Interviewer: The target is a DUF1797 family protein from Bacillus, possibly one domain of it: MSLDHMRTMLTTIQEYPNCEISLTFNDDDQQPVLYVCYKENLFEVIHARTQAVDTFYTIESTIKAIDKELNSNLQKNL

The starting binder is a nanobody, numbered sequentially along its chain: QVQLVESGGGLVQPGRSLRLSCAASGYHLDLGPMAWYRQAPGKQRELVASIFDGHGYIYADSVKGRFTISRDNGKNTVYLQMNSLKPEDTAVYYCNVDLKDYWGQGTQVTVSS

Structure prediction before any mutation:
């Protein structure tokens, strides 16, 4: 996943507040790992397996959270 | 020089399926994200689905679980599989390249009994 693509996706969902659209990241088996949406001036990162929700104010902090989770899950599935 | 040609629209009954296609020329689909938008009469154009790579997808809440975006880089084509169609899905559907101001002519989808 390119950092530029990730920034574009987060900028896009930021334009649709109240989680009107959501970003889904899948693993190599096409199983959801994360959902991301935007509401109340925060990015919500939802972990698909645990249903835990983390919130972040900035695109860069949200990218770090997404990258950390995807690298962990991709390693488990490879 | 980018050209986008949408196809696969039509008139269908609620609960049926359609598959939309977007053929691109002057642009290689593996270079950037592709999206489907729709515009109903009297409404603003809205994002329906976007595909960035094999792991990153965007879906509107109203179509999640019913629509699937995909692409075939070998055919330079993006698809929108539309299942369980509802009357509120009635719109002209447009494909879009790299979330920029490149649009096709659109294909009409009408869901009516």
């Amino acid at each position: 996943m390119s950092l530029d693509h990730m920034r574009t996706m987060l900028t896009t969902i930021q334009e649709y507040p109240n989680c009107e659209i959501s970003l889904t990241f899948n693993d190599d088996d096409q199983q959801p790992v994360l959902y991301v949406c935007y509401k109340e001036n925060l990015f919500e990162v939802i972990h698909a397996r645990t249903q835990a929700v983390d919130t972040f104010y900035t695109i860069e902090s949200t990218i770090k959270a997404i990258d950390k989770e995807l690298n962990s899950n991709l390693q488990k599935n490879l | 020089q980018v050209q986008l040609v949408e196809s696969g629209g039509g008139l269908v009954q609620p609960g049926r399926s359609l598959r939309l296609s977007c053929a691109a020329s002057g642009y290689h689909l593996d270079l950037g994200p592709m999206a489907w938008y729709r515009q109903a009469p009297g409404k603003q154009r809205e994002l329906v689905a976007s595909i960035f790579d094999g792991h990153g997808y965007i879906y509107a809440d109203s179509v999640k679980g019913r629509f699937t975006i995909s692409r075939d880089n070998g055919k330079n084509t993006v698809y929108l599989q539309m299942n369980s169609l509802k009357p509120e899905d009635t719109a002209v559907y447009y494909c879009n390249v790299d979330l920029k101001d490149y649009w096709g002519q659109g294909t009409q989808v009408t869901v009516s009994s």

Designer: Every structure and change in binding we discuss is computed, not measured.

Interviewer: The first trial is Y57Q, in the binder's CDR2 loop. Does it bind better or worse than the starting baseline?

Designer: Worse; predicted binding drops. Tyr57 pairs its backbone with the target's strand at Thr24, while its side chain rests on target Asn26 and hydrogen-bonds to Gln30. Glutamine yields no reliable pose, so I can only infer that it replaces the ring's broad surface poorly.

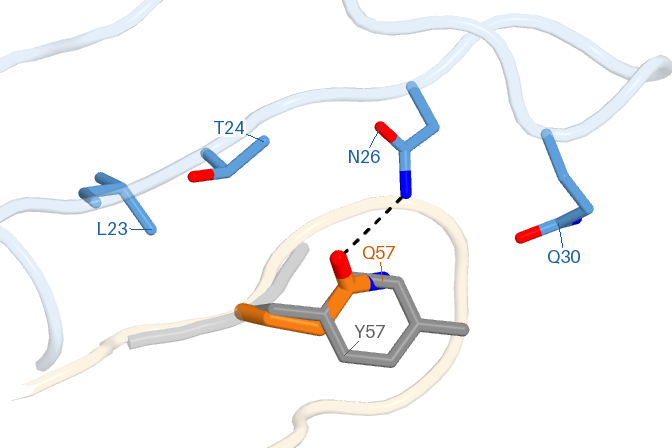
Y57Q near target Thr24, Asn26 and Gln30, with the old side chain gray, the new one orange and target residues blue. In every panel, a dashed line is a polar contact in that particular model; the text follows the consensus of the predictions, so the two can differ.

Interviewer: Do F52Y and Y57D together damage binding?

Designer: They do; predicted binding suffers badly. Phe52, also in CDR2, lies against the target's helix at His5, Thr8 and Met9. The substitutions add a hydroxyl there and put a short, charged side chain at 57. The variant cannot be placed with confidence, and either change could be responsible.

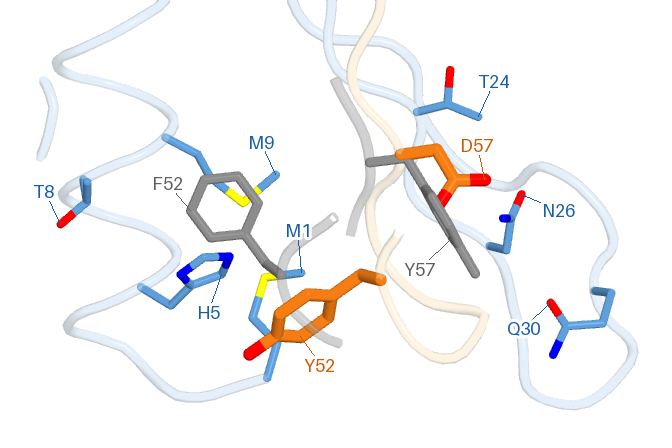
F52Y and Y57D with target His5, Thr8, Met9, Thr24 and Asn26.

Interviewer: Is F52M alone better, worse or the same?

Designer: About the same, by prediction. Met52 keeps target His5 and Met9, trading Thr8 for Met1. The binder's Pro33 and Leu99 gain contacts with the helix, while its residues 53 to 55 lose some with the target's loops. A flexible hydrophobic side chain seems an adequate stand-in, but the baseline keeps Phe52.

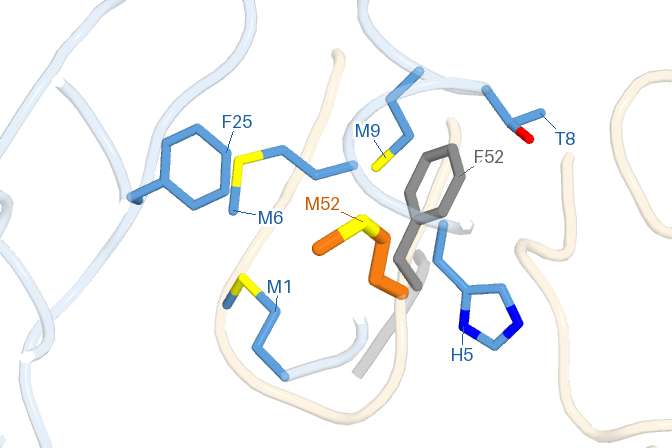
F52M with target Met1, His5, Thr8 and Met9.

Interviewer: Would D53N with Y57A be a better or worse variant to order?

Designer: Much worse; predicted binding falls sharply. The binder's Asp53, which touches target Met1, loses its charge, and position 57 shrinks to a methyl group. No dependable pose emerges. I suspect the missing ring, though this trial cannot separate the substitutions.

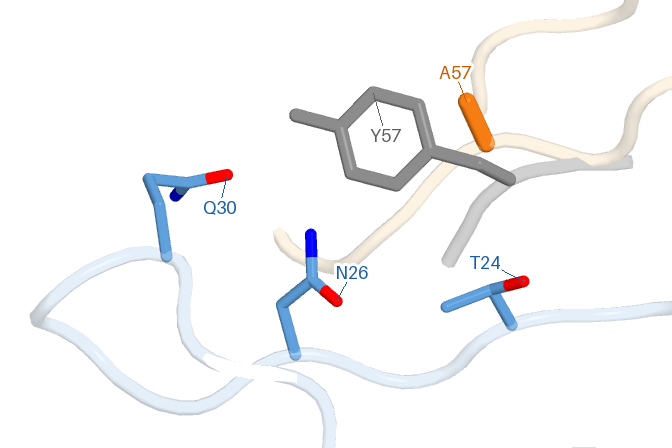
Y57A laid onto the earlier design's pose, beside target Thr24, Asn26 and Gln30.

Interviewer: Does I58L harm binding?

Designer: It does, in the prediction. The binder's Ile58 sits between the target's helix and strand, touching Met9, Thr12 and Ile13 on one side and Ile21 and Leu23 on the other. Leucine keeps only the strand contacts, and binder Phe52 loses target Thr8. Leucine branches farther from the backbone, which apparently fits less well in this version of the loop.

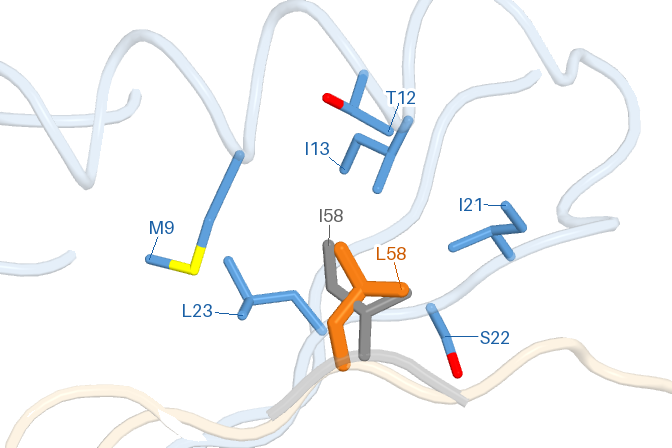
I58L among target Met9, Thr12, Ile13, Ile21 and Leu23.

Interviewer: How does H55N with G56M compare with the baseline?

Designer: Predicted binding is about level. Like His55, Asn55 hydrogen-bonds to target Asp28 and the Asn26 backbone; it loses Asp27 but reaches Gln30. Binder Gly56 only grazes the target, whereas Met56 presses against its Met1, Met9 and Phe25. Binder Asp53 loses its Met1 contact. Gains and losses may cancel, and neither substitution is kept.

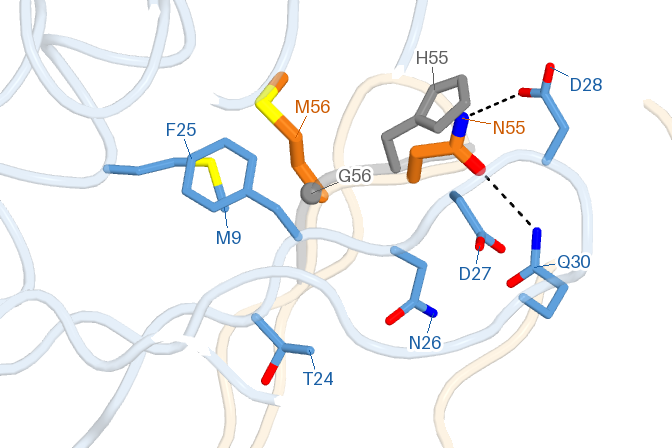
H55N and G56M with target Met9, Phe25, Asn26, Asp28 and Gln30.

Interviewer: Is P33T with G56E a step up or down?

Designer: Down; predicted binding weakens. Pro33, in the binder's CDR1, merely brushes target His5. There is no trustworthy pose for the variant. Glutamate at 56 would bring a charge toward the target's hydrophobic Met9 and Phe25, a plausible cost, but removing the proline could also unsettle CDR1.

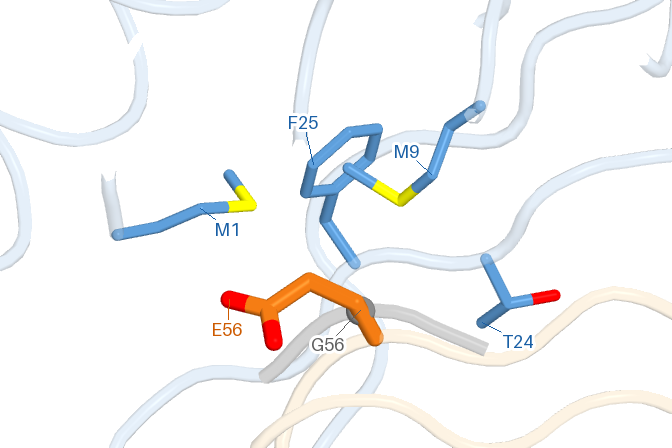
G56E near target Met1, Met9, Thr24 and Phe25.

Interviewer: Does Y57S hurt binding?

Designer: It does; the predicted loss is large, and the pose becomes uncertain. Serine keeps a hydroxyl but is too short to put it where tyrosine does, and offers little surface to target Asn26. With no other substitution involved, this suggests that position 57 needs more than a hydrogen-bonding group.

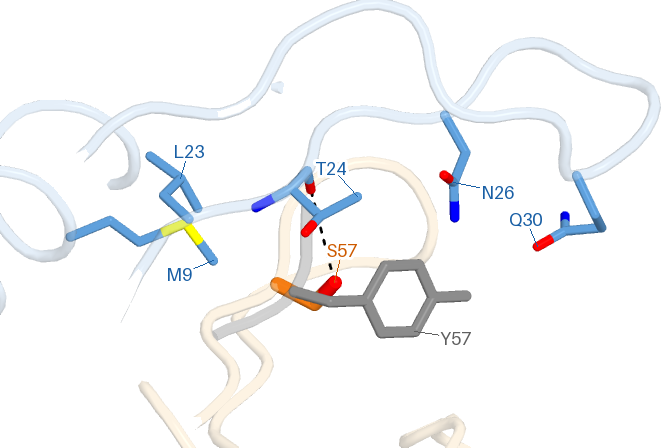
Y57S beside target Thr24, Asn26 and Gln30.

Interviewer: What about L31N with G56A: better, worse or the same?

Designer: Better, by prediction, and both carry forward into a new baseline. Binder residue 31, in CDR1, only skims target His5 before and after. Ala56 sets a methyl against target Met9 and Phe25, filling space glycine leaves open, and may also steady the backbone. That makes it the likelier contributor, although it is not tested alone.

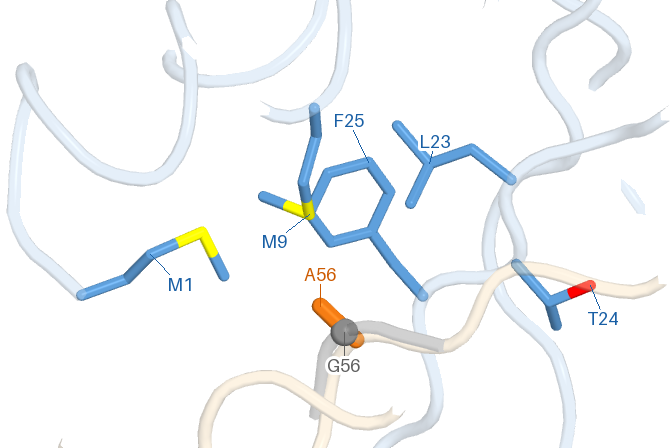
G56A with target Met1, Met9 and Phe25.

Interviewer: On that baseline, does Y57I bind better or worse?

Designer: Neither; predicted binding is about the same. Ile57 keeps the backbone hydrogen bond to target Thr24 but gives up the Asn26 and Gln30 contacts, so those appear dispensable here. Isoleucine is bulky, hydrophobic and well suited to a strand, which may be enough. Tyr57 stays.

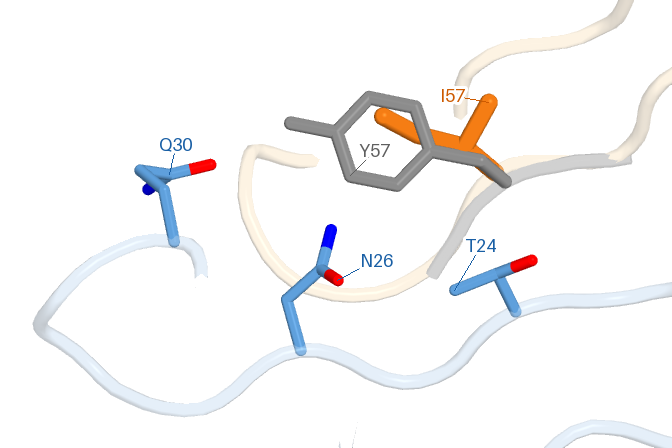
Y57I beside target Thr24, Asn26 and Gln30.

Interviewer: Do N31G and Y57M weaken binding?

Designer: They don't; predicted binding is stable, and the baseline is unchanged. Met57, another sizeable hydrophobic residue, retains just the backbone bond to target Thr24. Gly31 stays at the fringe of target His5, as asparagine does. Unless the substitutions offset each other, the binder's Asn31 side chain contributes little.

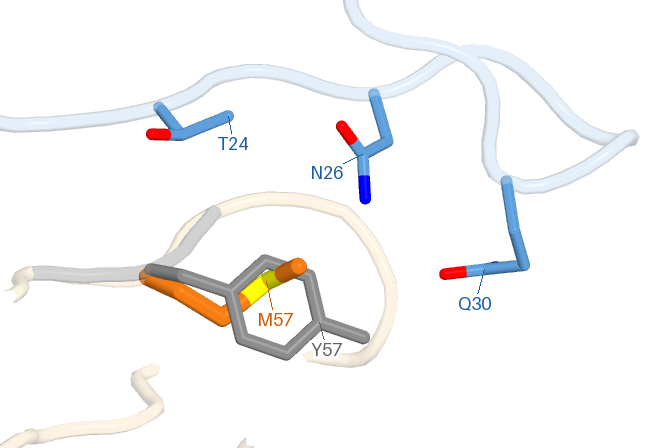
Y57M beside target Thr24, Asn26 and Gln30.

Interviewer: Is I58L better, worse or the same now that the baseline has Asn31 and Ala56?

Designer: The same, as predicted here. Leu58 again loses target Met9 and Ile13, but this time holds Thr12 along with Ile21 and Leu23. Perhaps binder Ala56, itself touching Met9, makes the swap easier to absorb. Tolerance seems to depend on the surrounding residues. The baseline keeps isoleucine.

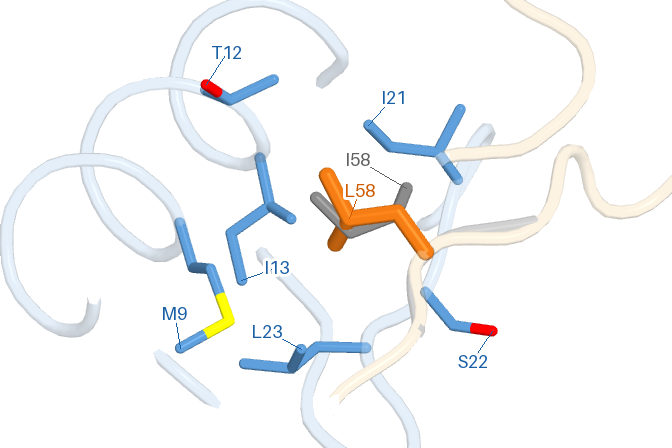
I58L with target Met9, Thr12, Ile13, Ile21 and Leu23.

Interviewer: Would Y57F with Y59R bind better or worse?

Designer: Neither; the prediction hardly moves, so they are not adopted. Phe57 loses the target Asn26 and Gln30 contacts but remains paired with Thr24. Arg59, like Tyr59, bonds backbone to backbone with target Ser22, and binder Leu99 picks up target Thr8. Position 59 seems to work mainly through its main chain, which would explain why such different side chains serve.

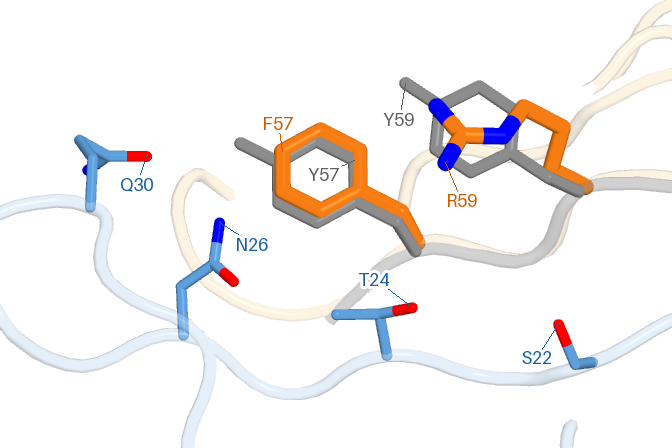
Y57F and Y59R along target Ser22, Thr24, Asn26 and Gln30.

Interviewer: Is D53Y with H55P damaging?

Designer: It is; predicted binding suffers. Residue 53 moves from target Met1 to His5. Pro55 touches Met1 and keeps a backbone bond with target Asn26, but loses histidine's hydrogen bond to Asp28. The binder's Leu47, Gly54 and Ile58 also lose target Tyr16, Gln30 and Met9, respectively. Proline's rigidity or tyrosine's bulk may shift the loop.

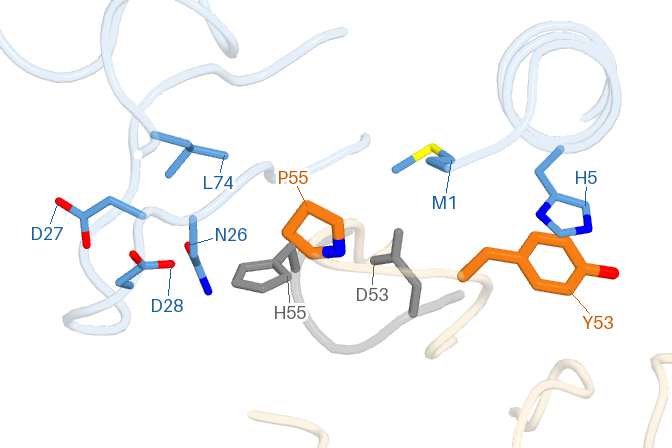
D53Y and H55P with target Met1, His5, Asn26 and Asp28.

Interviewer: Does G54R come out better, worse or the same?

Designer: Far better, in the prediction, and it joins the baseline. The contacts don't explain this: binder residue 54 makes the same backbone hydrogen bond to target Gln30 either way. The nearby target loop carries Asp27 and Asp28, so arginine's positive charge may be attracted to it, but no salt bridge is modelled.

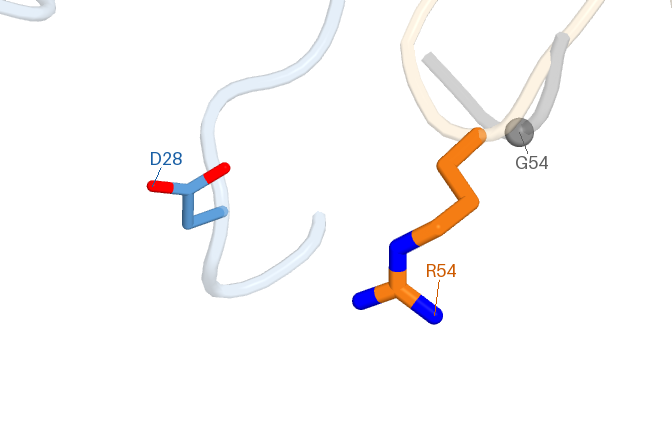
G54R near target Asp28.

Interviewer: With Arg54 present, does Y57Q bind better or worse?

Designer: Worse; predicted binding drops again. In this baseline, Tyr57's only clear contact is its backbone bond to target Thr24. Gln57 keeps that and adds a hydrogen bond to target Asn26, so counting contacts would mislead. I infer that hydrophobic bulk matters more here than an extra polar bond.

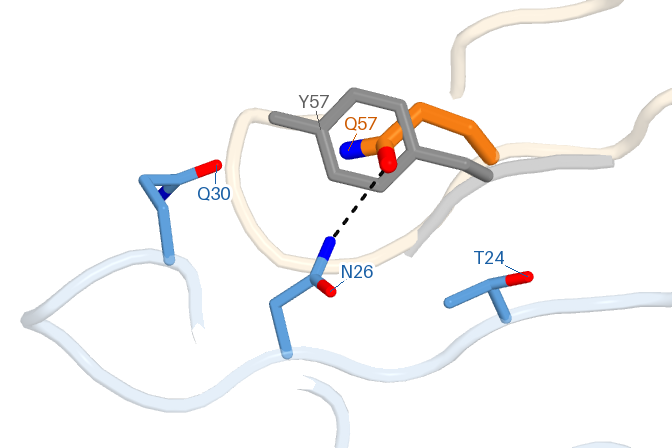
Y57Q beside target Thr24, Asn26 and Gln30.

Interviewer: Does Y57G impair binding?

Designer: It does, severely, by prediction, and no convincing pose remains. Glycine could in principle make the same backbone bond to target Thr24, but it has no side chain and is very flexible. A substantial side chain probably helps hold this stretch of the binder in place for pairing.

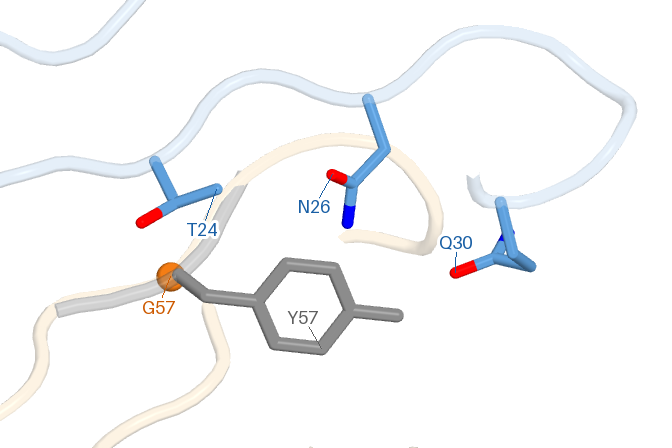
Y57G beside target Thr24, Asn26 and Gln30.

Interviewer: Which design is best overall?

Designer: The one with L31N, G54R and G56A. It is predicted to bind far better than the start, with moderate confidence in the modelled interface: QVQLVESGGGLVQPGRSLRLSCAASGYHLDNGPMAWYRQAPGKQRELVASIFDRHAYIYADSVKGRFTISRDNGKNTVYLQMNSLKPEDTAVYYCNVDLKDYWGQGTQVTVSS

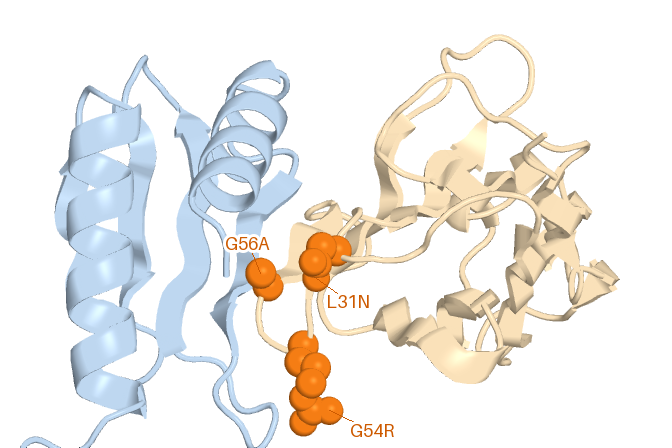
The whole final complex, with the target pale blue, the binder pale orange and side chains that differ from the start as orange spheres.

Interviewer: What does this target want from a binder?

Designer: The predictions favor a binder that pairs along its strand, with binder residues 55, 57, 59 and 61 bonding backbone to backbone with target Asn26, Thr24, Ser22 and Glu20. The framework's Leu47 and Lys64 add contacts with target Tyr16 and Ser22.

They also favor hydrophobic side chains facing the target's helix and strand: phenylalanine or methionine at binder position 52, alanine at 56, and isoleucine at 58, where leucine is tolerated only in some settings. Position 57 wants hydrophobic bulk, whether tyrosine, phenylalanine, isoleucine or methionine. Near the target's acidic loop, arginine at 54 gives the largest predicted gain, and histidine or asparagine at 55 preserves the bond to Asp28. Positions 31 and 59 look permissive.

The predictions argue against glycine, serine or glutamine at 57. Alanine or aspartate there, glutamate at 56 and proline at 55 also look unfavorable, though each appears only alongside another substitution.